# Mutating a minibinder against a Pseudomonadota oxidoreductase

Our target is an oxidoreductase from Pseudomonadota.

Target sequence: MAALIRNRRIASDSWQPLEPQRWLQVGEDGLLPDFPDRADLIVTPQLWALRREDLLARGGRLGLRLEPGDEPSGFAADLEHFALVAVNFPKFGDGRGYSIARLLRERYDYQGELRAVGQVMRDHLFFMESCGFDAFLLREGEDAQEAIAAFDDFSDAYQASVARPQPLFRRRAGAK

Starting binder: MSKKEKLKKLLKKVLKLAVEFLKSGGPSVDLSIKFGDFRYPVHYRPENGEVVAEIEVEKIEKQ

Every structure and binding effect here is computed, and none is measured.

## The binder's first strand and the helix beside it

We begin with L10N/K13R/L31Y/S32Q. On the binder's helix, L10 grazes the target loop around V26, and K13 lies against target G30, hydrogen bonding to its backbone. On the first strand, L31 rests on target L24, while S32 pairs backbone to backbone with target L24 and V26 and hydrogen bonds to Q25.

If we make these mutations, the running best, our starting design, is predicted to remain by far the better binder. The mutant cannot be placed on the target with confidence. Larger side chains may crowd the strand pairing, but we cannot separate that from the helix changes.

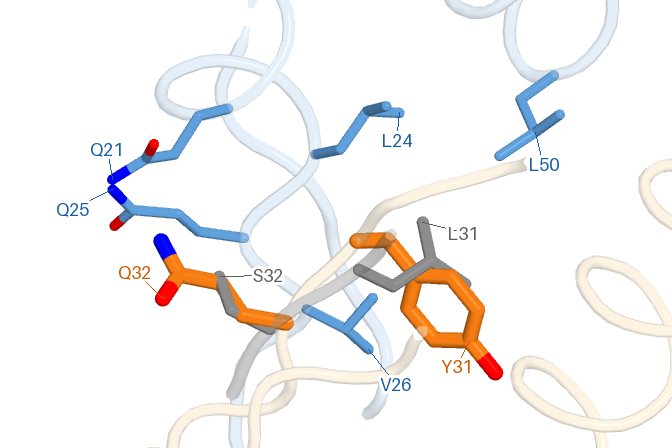
Binder mutations S32Q and L31Y near target L24, Q25, V26 and L50, with old side chains in gray, new ones in orange and target residues in blue. Dashes in these pictures mark polar contacts in a single prediction; a bond that most other predictions lack is treated as absent in the text.

Now take L10Q/F21T/S32H/K34M. We have met L10 and S32. The binder's F21 lays its ring against target Q46, A49 and L50, and K34 leans on target Q25 while pairing with the backbone of V26.

We class the predicted affinity as severely compromised. No reliable complex emerges, so we can only infer a cause: threonine covers much less surface than phenylalanine, and histidine may not fit where serine does.

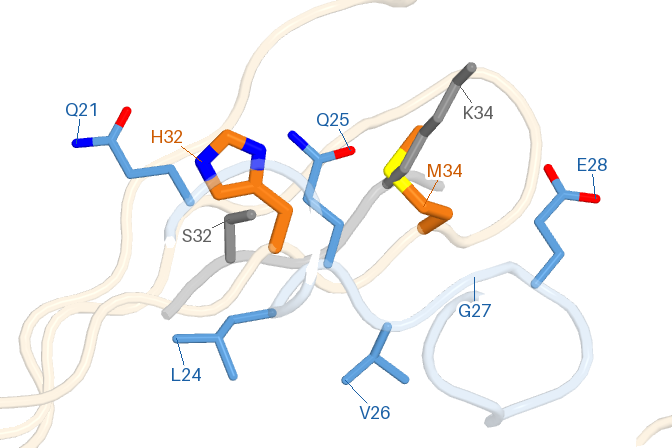
Binder mutations K34M and S32H beside the target stretch from L24 to E28.

G36V changes the binder loop just beyond the strand, where the glycine backbone hydrogen bonds to target E28. With valine in place, we expect the binder to hold the target far less well.

Its position on the target becomes uncertain, and this time a single mutation is responsible. Glycine allows tight approaches and backbone angles that branched valine resists, and the loop probably needs that freedom.

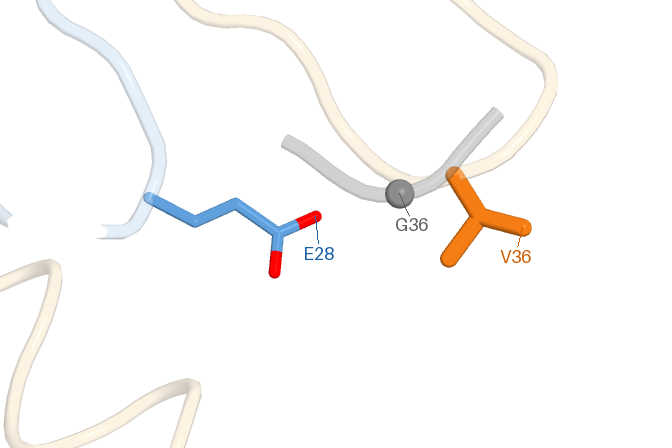
Binder mutation G36V beside target E28, with the mutant laid onto the earlier design's pose.

In K13L/F21S/S28W/S32Y, the new position is binder S28, a loop residue that brushes target Q46. Binder K13 meets target G30, F21 covers the patch around target L50, and S32 bonds to target L24, Q25 and V26.

The computed consequence is that binding worsens. We have no trustworthy arrangement to inspect, though two suspects recur: a lost ring at binder position 21 and added bulk at 32.

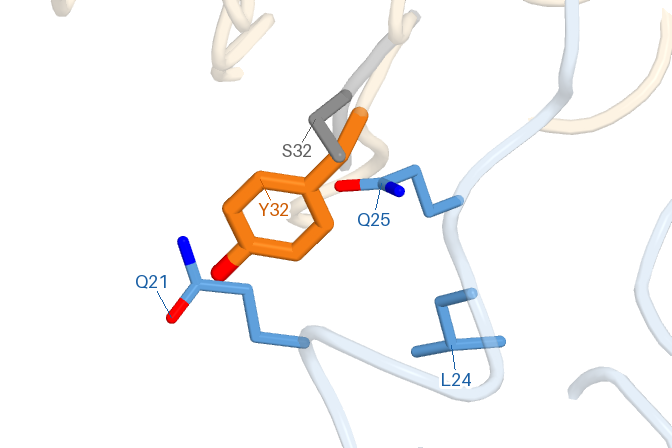
Binder mutation S32Y with target Q21, L24 and Q25.

Consider K13R/V29A/F35Y/G36P. The binder's V29 sits against target Q46 and its F35 against target E28, while K13 and G36 hydrogen bond to target G30 and E28, respectively. The model suggests that this mutant leaves affinity lower than before.

Arginine and tyrosine keep their predecessors' contacts. Alanine hardly reaches target Q46, however, and binder L31 comes off target L24. Proline, which has no backbone NH to donate, loses the bond to target E28. That fits a preference for glycine at 36, although the other mutations may share the cost.

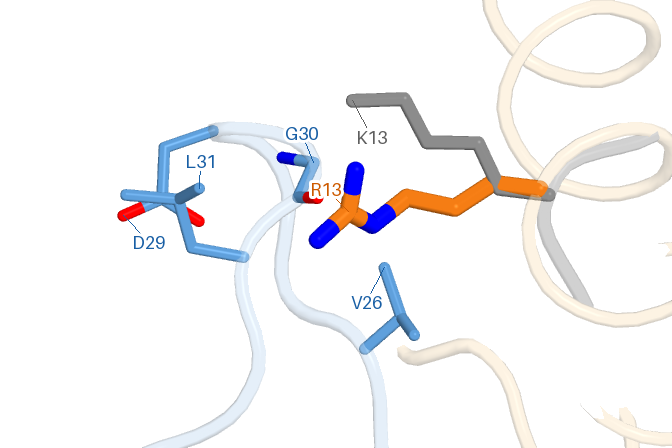
Binder mutation K13R among target V26, D29, G30 and L31.

## Around the target's loop and helical patch

L10M alters a binder leucine that only skims target V26, G27, E28 and G30. In this binder, the mutation is predicted to reduce binding.

Yet methionine settles against target V26, G27 and E28, and the backbone of binder S28 gains a hydrogen bond to target Q46. Meanwhile, binder K13 stops packing against target G30. Perhaps a long side chain at 10 disturbs how the helix seats on the loop. Notice that closer contact need not mean a better design.

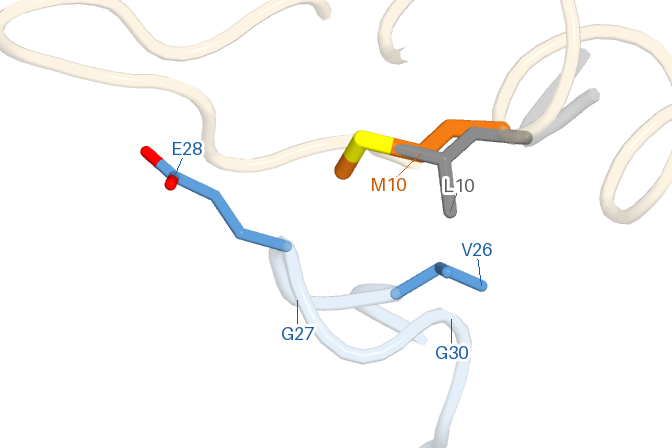
Binder mutation L10M with target V26, G27, E28 and G30.

With V14T/V29I/D30K/L31N we change the binder residues resting on target V26, Q46 and L24, namely V14, V29 and L31. We also change D30, which lightly touches target L24 and Q46.

Should these go in, the running best is expected to keep a wide lead. The prediction offers no dependable binding mode. One plausible cause is that polar asparagine makes a poor partner for the hydrophobic target L24, though the charge reversal next door could also matter.

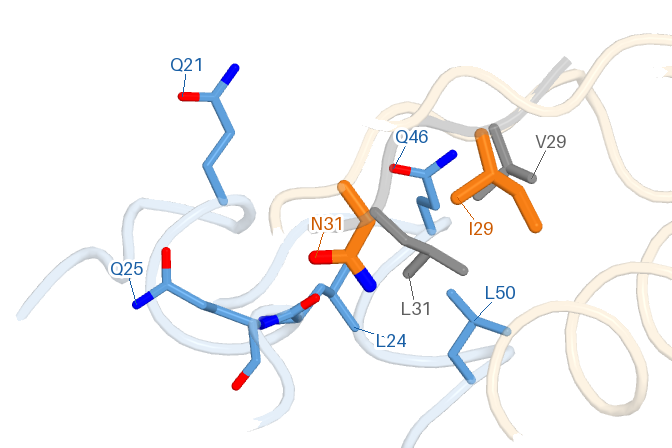
Binder mutations L31N and V29I near target L24, Q46 and L50, with the mutant laid onto the earlier design's pose.

V57I lengthens a binder loop residue that has no lasting contact with the target. We class its predicted affinity as essentially unaltered. Isoleucine makes no lasting contact either, which probably explains the tie, and we keep valine.

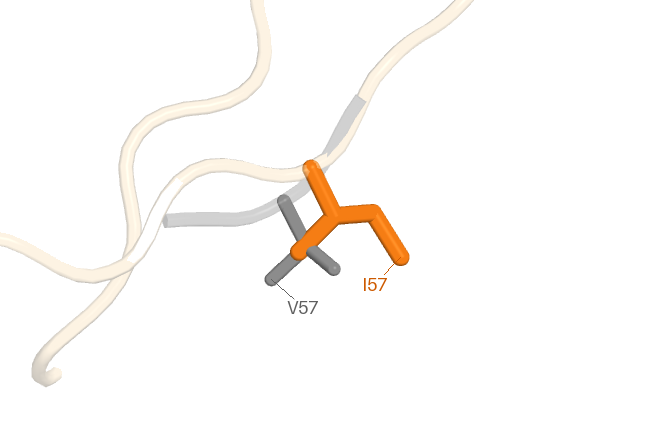
Binder mutation V57I, with no target residue close enough to draw.

What about L17I? This leucine on the binder's helix just reaches target L32 and L50. With isoleucine there, the modelled binder holds the target about as well as before. The new side chain grazes target V26 instead, apparently trading one marginal hydrophobic contact for another. The starting design remains the running best.

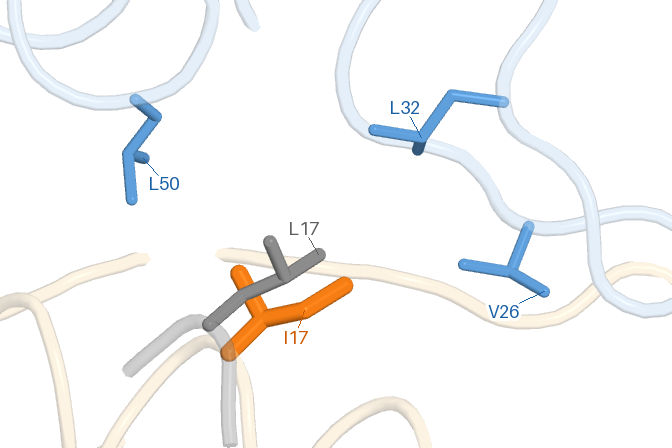
Binder mutation L17I with target V26, L32 and L50.

L17R/S28D/V29A/F35H changes that same leucine, along with binder S28 and V29 by target Q46, and binder F35 on target E28. The consequence for binding, as computed, is a decline.

The binder shifts. R17 lies on target L50 but comes near the like charge of target R52, and H35 scarcely touches target E28. Binder A29 now meets target L50, and binder L10 meets target V26, L31 and L32. In exchange, K13, V14 and F21 lose their packing on target G30, V26 and L50, respectively. Charge repulsion may contribute to this rearrangement.

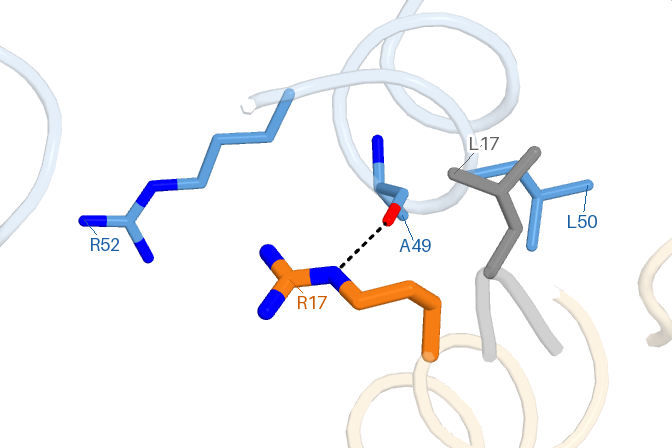
Binder mutation L17R near target A49, L50 and R52, with the old binder laid onto the new pose.

K9R/L10A/E20K/F21Y falls entirely on the binder's helix. K9 and E20 have no stable target partner, L10 skims the target loop, and F21 covers target Q46, A49 and L50. The model puts affinity higher than before, so this mutant becomes the running best and all four mutations carry forward.

R9 hydrogen bonds to the backbone of target D29, Y21 keeps the ring's contacts, and K20 brushes target A49 and L50. A10 lightly touches target V26 and G27. Binder K13 moves its packing from target G30 to V26, and the backbone of binder S28 bonds to target Q46. Alanine may let the helix seat more comfortably, but no one mutation can claim the gain.

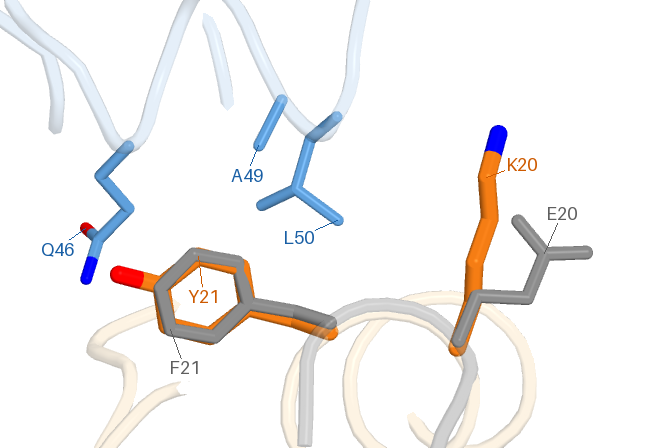
Binder mutations F21Y and E20K with target Q46, A49 and L50.

## The binder's two strands and the helix face

On this background we try V29I, where the binder's valine rests against target Q46. In this binder, the mutation makes little difference to predicted binding, and we leave it behind.

Isoleucine keeps that contact. Binder K20 gains packing on target L50, while binder S32 loses its backbone bond to target L24, so the changes may roughly cancel.

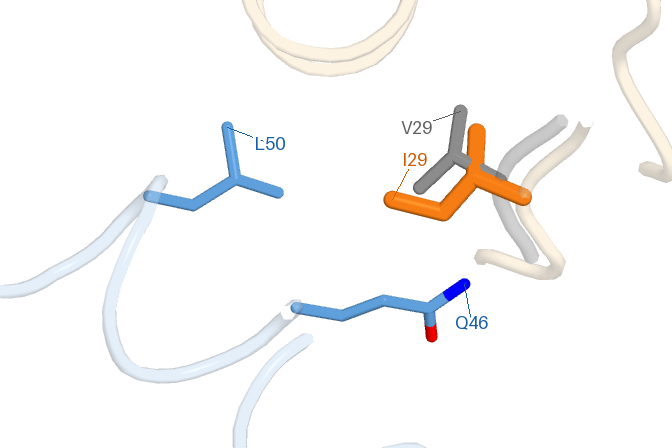
Binder mutation V29I with target Q46 and L50.

Next comes R9I/S28G/L31F/R39D. Binder R9 and S28 hydrogen bond to target D29 and Q46, and binder L31 sits on target L24. R39, on the binder's second strand, hydrogen bonds to target Q25. If we adopt this set, predicted binding falls far short of the running best.

Those hydrogen bonds all disappear. F31 reaches both target L24 and L50, but binder K13 and V14 come away from target V26, and F35 from target E28. The larger ring may wedge the surfaces apart, compounding the loss of polar contacts.

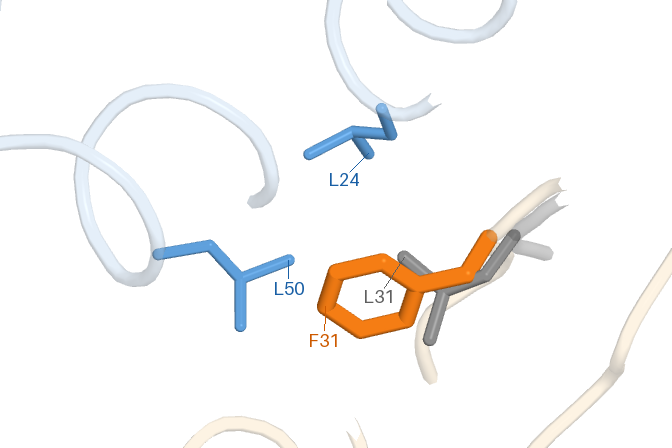
Binder mutation L31F with target L24 and L50.

In A10D/K13S/K20R/R39K, binder A10 starts out grazing target V26 and G27, and K13 lies on V26. Binder K20 brushes target A49 and L50, and R39 bonds to target Q25. The modelled affinity belongs in the heavily compromised class.

D10 packs against target V26, and both D10 and S13 hydrogen bond to the backbone of target G30. R20 only skims target L50, and K39 loses the Q25 bond. These contacts hardly explain so large a drop. Stripping water from a charged aspartate beside a valine may be part of it.

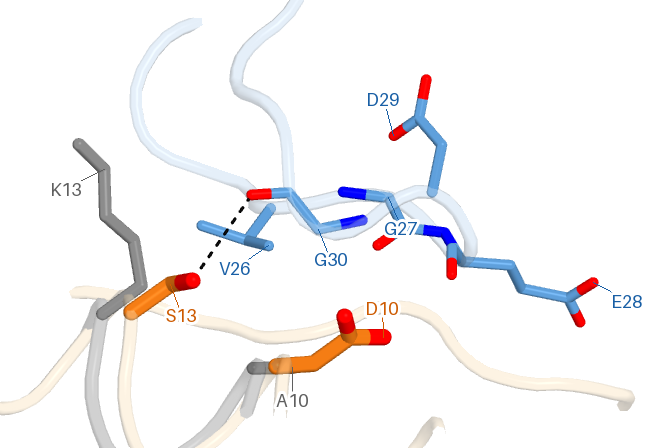
Binder mutations A10D and K13S along the target loop from V26 to G30.

K16S replaces a lysine on the binder's helix that has no persistent target contact. Its computed consequence is that binding improves, and S16 joins the running best. Serine has no persistent contact either, so the contacts leave this gain unexplained.

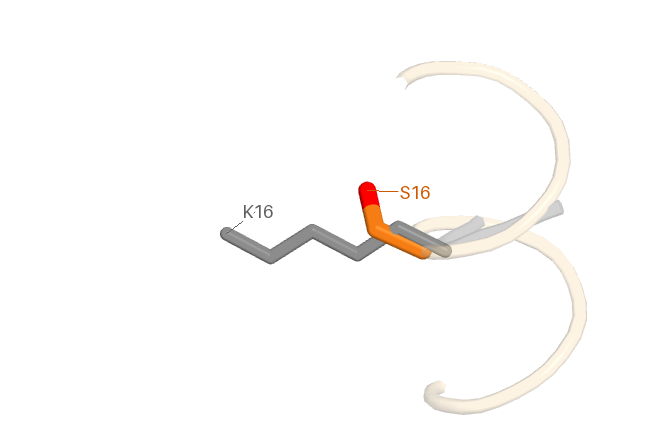
Binder mutation K16S, with no target residue near enough to show.

Now consider V14T/K34T/F35L/R39L. Binder V14 lies on target V26, and K34 leans on target Q25 while pairing with the V26 backbone. Binder F35 covers target E28, and R39 hydrogen bonds to target Q25. The model suggests that affinity rises, and we keep all four mutations.

T14, T34 and L35 preserve the old contacts. L39 gives up the Q25 bond, while binder K6 gains a salt bridge to target E28. That bridge may help, as may threonine's liking for strands at position 34, but the contributions cannot be separated.

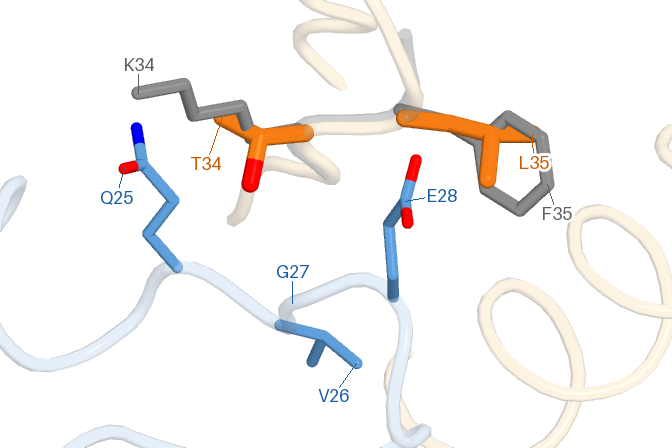
Binder mutations K34T and F35L with target Q25, V26, G27 and E28.

## The whole interface

That mutant is our best design overall. It carries K9R/L10A/V14T/K16S/E20K/F21Y/K34T/F35L/R39L, its interface is confidently modelled, and it is predicted to bind far better than the start.

Final binder: MSKKEKLKRALKKTLSLAVKYLKSGGPSVDLSITLGDFLYPVHYRPENGEVVAEIEVEKIEKQ

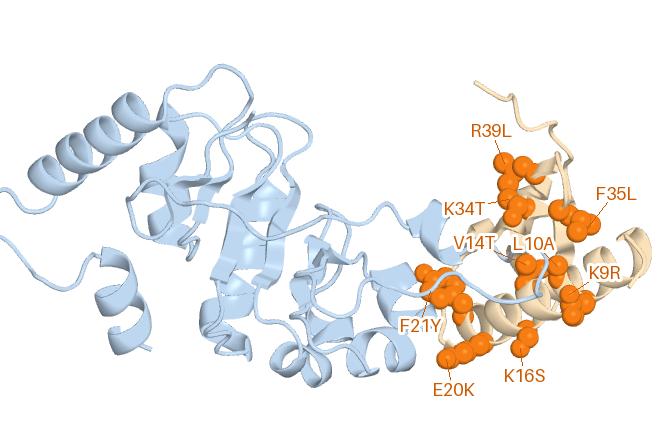
The final complex, with the target in pale blue, the binder in pale orange and side chains that differ from the start as orange spheres.

So what does this target want? The predictions favor a binder strand that pairs with the backbone of target L24 and V26, through binder positions 32 and 34. Along it, they favor leucine at 31 against target L24, small serine at 32 and threonine or lysine at 34 by target Q25, and a hydrophobic residue at 35 against target E28, followed by glycine at 36. Every mutant altering 31, 32 or 36 fares worse, although only 36 is tested alone.

On the binder's helix, the predictions favor an aromatic ring at 21 over target Q46, A49 and L50, and an aliphatic residue at 17. Around target V26, they favor alanine at 10, lysine at 13 and compact threonine or valine at 14. Basic residues at 6 and 9 suit the acidic target E28 and D29, and serine is preferred to lysine at 16 for reasons we cannot see.

They argue against long or charged side chains at binder position 10, bulk at 32, rings or polar groups at 31, positive charge at 17 near target R52, and losing the glycine at 36. Most of these preferences come from mutations made together, so treat them as inferences to test.